# Minibinder design review: dUTP diphosphatase

The target is dUTP diphosphatase.

Target sequence: MINIKVKEIRPGSLPERHGDWIDLKAGMTVKYNKGDFLMIPLGVAMKLPQEYEGHLLPRSSTFKKYKILLVNSTGIIDNAYCGNGDEWQFPALAMEDGVIKKGDRIAQFRVVPVMKSVKFSIREDLGSKDRGGFGSTGV

Starting binder: RRELYEEVLRELGLEPTEEAVKFLERAMEFLEETGQFSGSMSEESFRSFARKNAEAFRDFFRR

Here is the predicted structure of the unmutated complex.
Amino acid sequence: MINIKVKEIRPGSLPERHGDWIDLKAGMTVKYNKGDFLMIPLGVAMKLPQEYEGHLLPRSSTFKKYKILLVNSTGIIDNAYCGNGDEWQFPALAMEDGVIKKGDRIAQFRVVPVMKSVKFSIREDLGSKDRGGFGSTGV
Amino acid sequence: RRELYEEVLRELGLEPTEEAVKFLERAMEFLEETGQFSGSMSEESFRSFARKNAEAFRDFFRR
């Protein structure tokens, strides 16, 4: 079981798990015009375990309903972003005029293991034939 | 980096007007200003963002 410490910065903003992903809600109502750049607060701060990072995405319906894009497409949230004031946000580009109401589920996330420590062992010879040569000839 | 934005616009089938280039520049700057996300916005990830959202960007620049 993965334990995520959550601080509810804005009332009603606790995450909701739906299958493999966890939904996040708009922490306030936001009205916007086409071309606006928006930092939409998600109303929570979270402390991920040291072995994990967060991957934040829009929900599949987010663009259709609100015509907003998550700038960067996928937000990778380092486990060091874990202070009481480190509110999770949805940096958005508004492609049309619209409104998002407080509590609307506009984002989702999951946690993914961080890469283990990596060591490079330098070699002149990897000890294997090229994929086209060795694997095709067998023996 | 103005050449990047011009190339992206052309890949989307859009005229690289000064207004469109400045808008993409602002989008890149906005992304870089967030302290929440780890990693940097590289030229390749910006191209990927634009390609994934090509239809939305084409509609955005129409009146």

None of these binders was made or tested; all structures and binding effects are computed predictions.

## The binder's loop and helix 2

In this binder, Phe37Tyr is predicted to reduce binding. The original loop phenylalanine rests against target Leu56, Gly75, Ile77 and Pro91. The tyrosine variant has no reliable pose, but its hydroxyl may add unwelcome bulk and polarity to this largely nonpolar site.

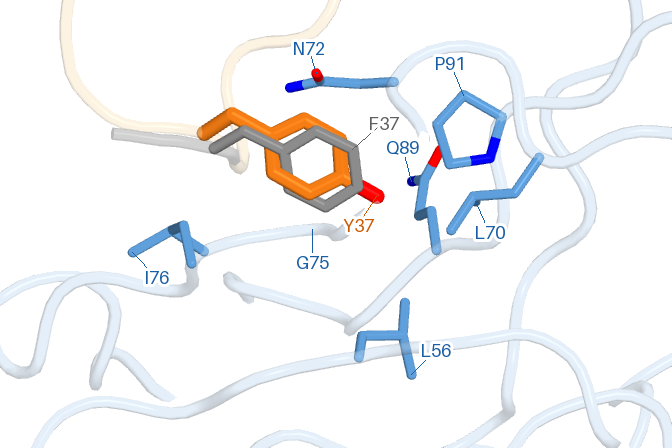
Phe37Tyr near target Leu56, Gly75 and Pro91, with the old side chain gray, the new one orange and target residues blue. Dashes in these pictures mark polar contacts in a single prediction; the text goes by what most predictions agree on, which may be fewer bonds.

Arg26Lys appears neutral in the predictions and is not kept. Both side chains lie against target Phe37 from helix 2, probably through their hydrocarbon stems. A salt bridge also forms between binder Arg63 and target Glu96, without evident benefit.

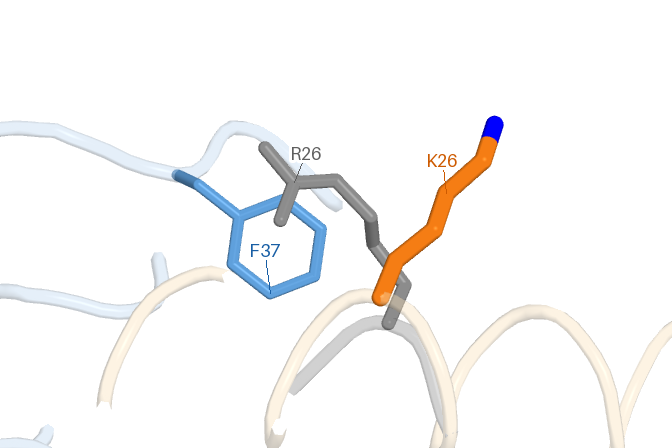
Arg26Lys beside target Phe37.

With Gln36Thr, predicted affinity falls below that of the current lead, still the starting binder. The loop glutamine touches target Ile77, Tyr81, Trp88 and Gln89, and hydrogen-bonds to the Gln89 backbone. Threonine may be too short to do the same, though its placement is uncertain.

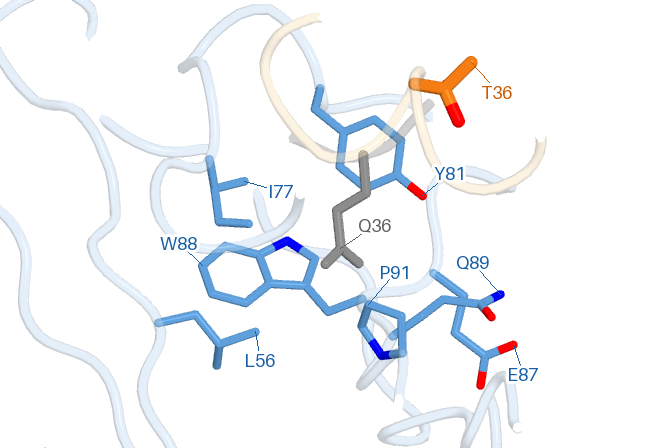
Gln36Thr near target Ile77, Tyr81, Trp88 and Gln89.

Phe30Val/Phe60Ala is predicted to reduce binding sharply. Binder Phe30, on helix 2, covers target Phe37, Leu38, Met39, Val71 and Pro91, while binder Phe60, on helix 3, covers target Lys34, Gly35 and Met95. Removing both rings probably sacrifices much buried surface. No convincing complex emerges, and the two effects cannot be separated.

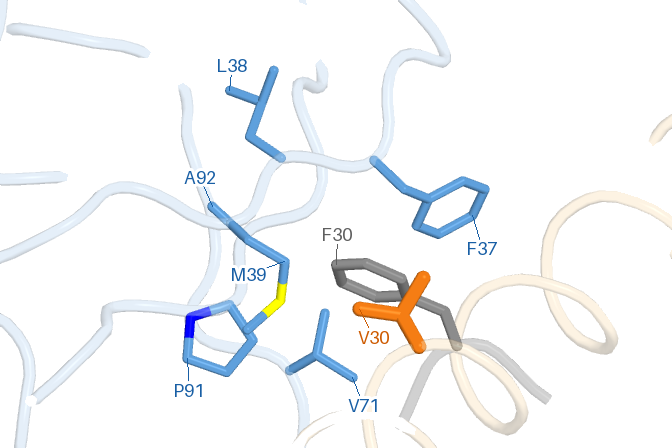
Phe30Val near target Phe37, Met39, Val71 and Pro91.

Gln36Lys appears to compromise modelled binding and leaves the pose unresolved. Lysine has the reach that threonine lacks, so length alone seems insufficient. Both replacements remove the neutral amide, which may be what suits the backbone of target Gln89.

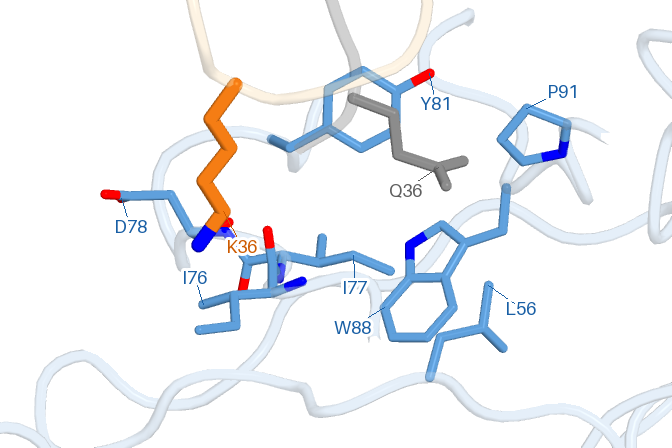
Gln36Lys, overlaid on the earlier pose, near target Ile77, Tyr81 and Trp88.

Variant Phe30Tyr has lower predicted affinity than the current lead. The ring survives, yet the binder cannot be placed with confidence. Burying a hydroxyl without a hydrogen-bond partner is costly, which may matter among target Met39, Val71 and Pro91.

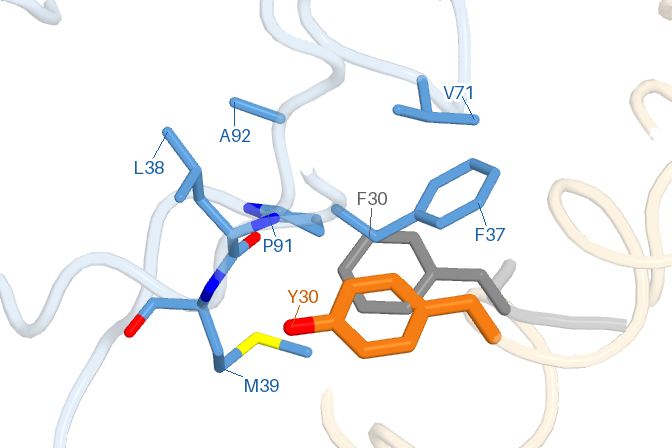
Phe30Tyr near target Met39, Val71 and Pro91.

## The helices around target Leu69 and Leu93

Lys52Tyr/Asn53Thr is expected to reduce binding greatly. On helix 3, Lys52 only grazes target Ser73, whereas Asn53 sits against target Leu69. A branched threonine might fit poorly there, but with paired replacements and no dependable pose, the cause remains open.

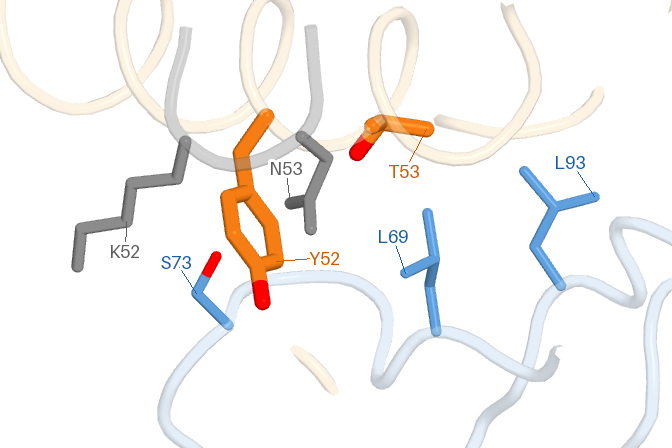
Lys52Tyr/Asn53Thr, overlaid on the earlier pose, near target Leu69, Ser73 and Leu93.

Phe23Leu appears to compromise modelled binding severely. This helix 2 ring lies across target Gly35, Phe37 and Leu93. The variant yields no trustworthy pose, suggesting that hydrophobicity is not enough: a flat ring may be needed to cover the glycine and meet the target's own ring.

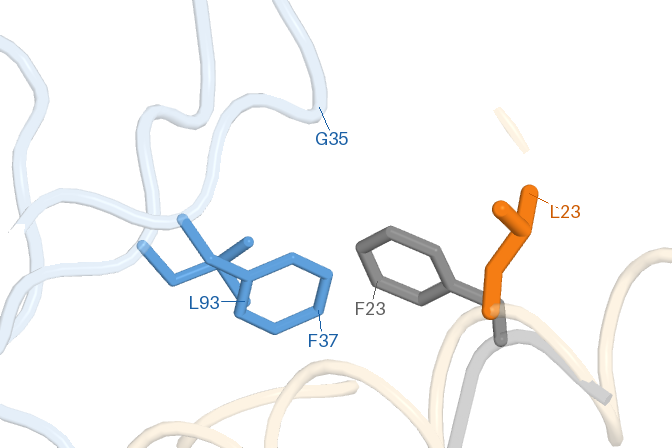
Phe23Leu, overlaid on the earlier pose, near target Gly35, Phe37 and Leu93.

Phe49Trp raises predicted affinity and becomes the current lead. From helix 3, tryptophan keeps the phenylalanine's contacts with target Val71 and Asn72 and adds a hydrogen bond to the backbone of target Leu70. The indole NH, a donor that phenylalanine lacks, plausibly explains the gain. Binder Thr34 also meets target Met39.

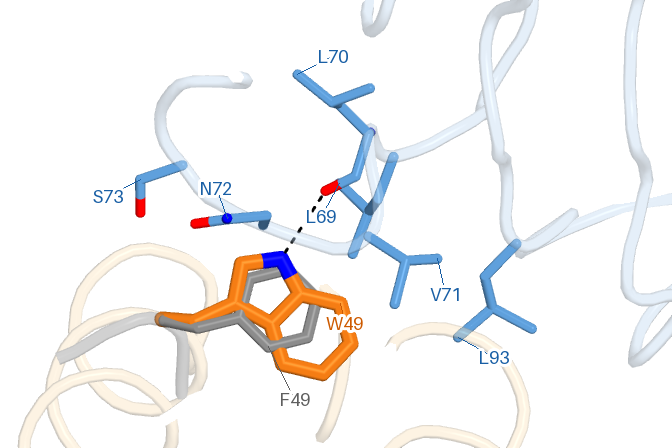
Phe49Trp near target Leu70, Val71 and Asn72.

In this binder, Ser38Asn/Asn53Trp is predicted to weaken binding drastically. Loop residue Ser38 pairs backbone to backbone with target Ile76 and touches target Asp78. Tryptophan may crowd target Leu69, where binder Asn53 sat, but the complex is too uncertain to assign the loss to either replacement.

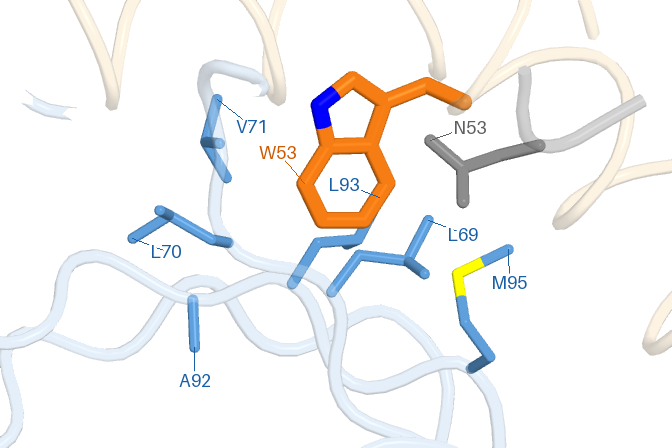
Asn53Trp, overlaid on the earlier pose, near target Leu69, Val71 and Leu93.

## Helix 2 and its neighbors

Leu31Met/Ala50Ile appears to boost modelled binding substantially, and both replacements pass into the current lead. Met31, on helix 2, touches target Val71 and Asn72 just as leucine did. Position 50, on helix 3, makes no lasting target contact before or after. Binder Trp49 now reaches target Leu93, while binder Arg63 approaches the similarly charged target Lys34. These contacts hardly explain so large a gain; better packing within the binder is possible, and neither replacement can be credited alone.

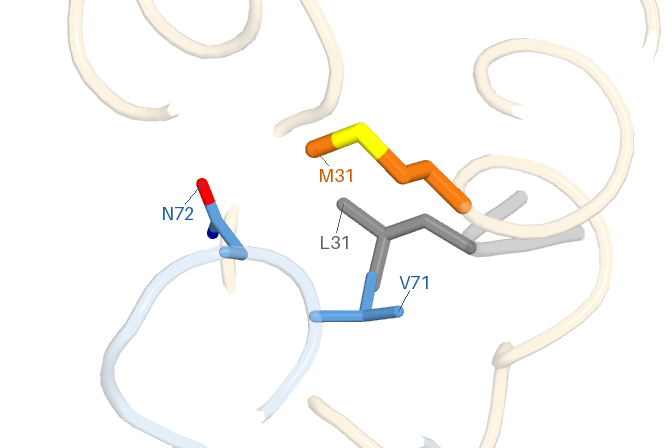
Leu31Met beside target Val71 and Asn72.

Variant Ala27Leu roughly matches the current lead in predicted affinity and is set aside. Leucine keeps alanine's contact with target Phe37 and extends to target Leu93, while binder Trp49 picks up target Leu69. There seems to be room here, but little reward for filling it.

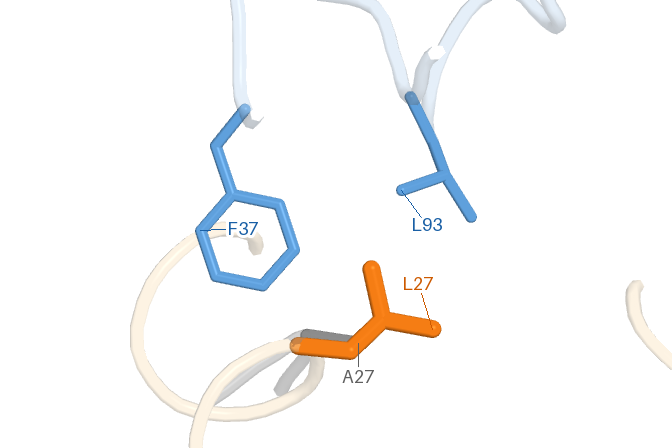
Ala27Leu beside target Phe37 and Leu93.

Phe30Leu/Arg63Ala is predicted to reduce binding heavily. Leucine retains target Phe37, Met39 and Val71 but loses Pro91. Binder Thr34 also loses that proline, and binder Trp49 loses target Leu93. At the binder's tail, alanine removes the positive charge near target Lys34, which should be harmless electrostatically. The missing ring is therefore the likelier cause, although it is not isolated.

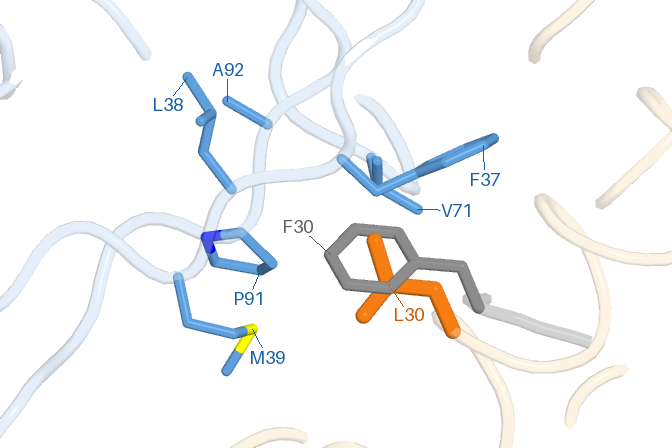
Phe30Leu near target Phe37, Met39, Val71 and Pro91.

Arg26Glu appears neutral for modelled binding, so arginine stays. Glutamate still leans on target Phe37. With arginine, lysine and glutamate all comparable, this contact seems indifferent to the sign of the charge.

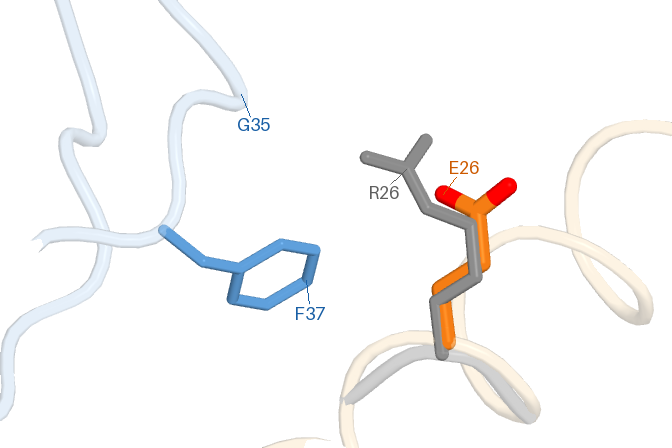
Arg26Glu near target Gly35 and Phe37.

## The binder's loop, tail and helix 3

With Ser38Arg/Arg63Asn, predicted affinity stays about level with the current lead, and the pair is not adopted. Arg38 keeps the backbone pairing with target Ile76, loses serine's other hydrogen bond to it, and forms salt bridges with target Glu53 and Asp78. Asn63 replaces the like-charge encounter at target Lys34 with a backbone hydrogen bond. Competition from water may offset these polar gains.

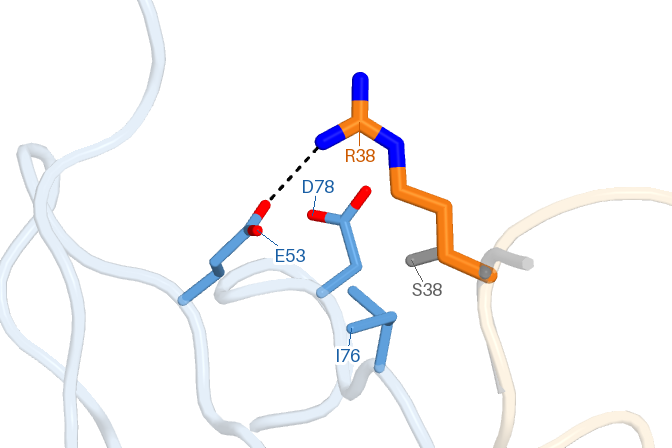
Ser38Arg near target Glu53, Ile76 and Asp78.

Phe60Gln is expected to reduce binding steeply, and no credible pose remains. Phenylalanine covers target Lys34, Gly35 and Met95, and its backbone hydrogen-bonds to Lys34. Glutamine could offer the same backbone bond, so the loss points to the ring's nonpolar surface, consistent with the earlier variant containing Phe60Ala.

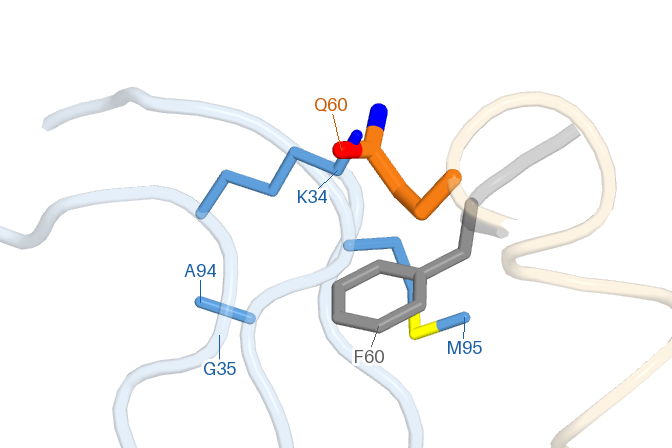
Phe60Gln, overlaid on the earlier pose, near target Lys34, Gly35 and Met95.

Phe37Val appears to boost modelled binding and is carried forward. Valine gives up the ring's contacts with target Leu56, Gly75, Ile77 and Pro91, and only brushes target Asn72. Binder Gln36 now rests on Asn72 too, Trp49 gains target Leu69, and Arg63 no longer sits close to target Lys34. Taken with the tyrosine result, this suggests that a smaller residue lets the loop shift and the helices seat better.

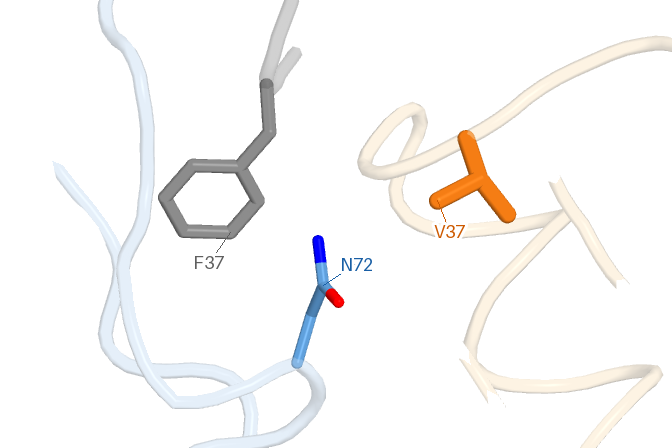
Phe37Val near target Asn72, with the old binder overlaid on the new pose.

Variant Asn53Leu falls far below the current lead in predicted affinity and has no well-defined pose. Leucine might seem a natural partner for target Leu69, so the contacts do not explain the loss. As the threonine and tryptophan variants also fared badly, asparagine's compact, polar shape may matter, though only leucine was tried alone.

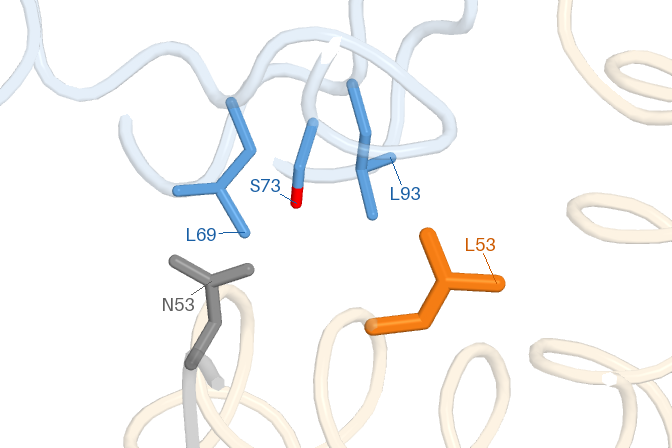
Asn53Leu, overlaid on the earlier pose, near target Leu69, Ser73 and Leu93.

## What the target wants from a binder

The best design carries Leu31Met/Phe37Val/Phe49Trp/Ala50Ile. Its interface is confidently modelled, and its predicted binding is far better than that of the starting binder.

Final binder: RRELYEEVLRELGLEPTEEAVKFLERAMEFMEETGQVSGSMSEESFRSWIRKNAEAFRDFFRR

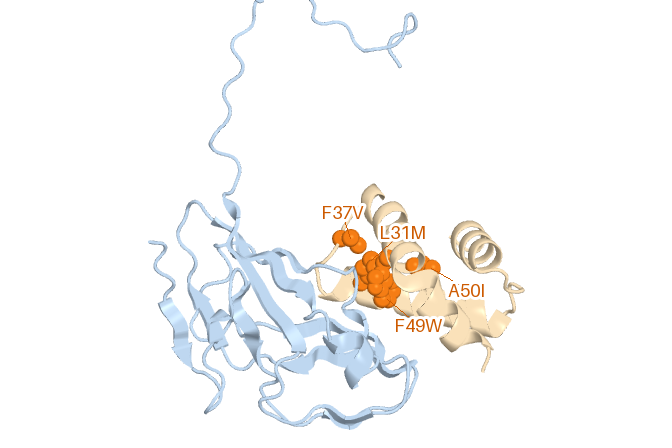
The final complex, with the target pale blue, the binder pale orange and side chains changed from the start as orange spheres.

The predictions favor two helices presenting aromatic rings to a mostly nonpolar surface. Keep binder Phe23 over target Gly35, Phe37 and Leu93; binder Phe30 over target Phe37, Met39, Val71 and Pro91; and binder Phe60 over target Lys34, Gly35 and Met95. Binder Phe57, never varied, covers target Leu69, Leu93 and Met95. Binder position 49 favors tryptophan, which combines broad packing with a hydrogen bond to the target Leu70 backbone.

Elsewhere on the binder, the models favor Asn53, Met31 together with Ile50, and a small nonpolar residue such as valine at 37. Gln36 was preferable to threonine or lysine, but only the earlier loop arrangement was examined. Positions 26 and 27 tolerate the replacements tried, and added salt bridges bring no evident predicted gain. Avoid shrinking the rings at 23, 30 and 60, adding a hydroxyl at 30 or 37, or assuming that position 53 needs a hydrophobic side chain because it faces one.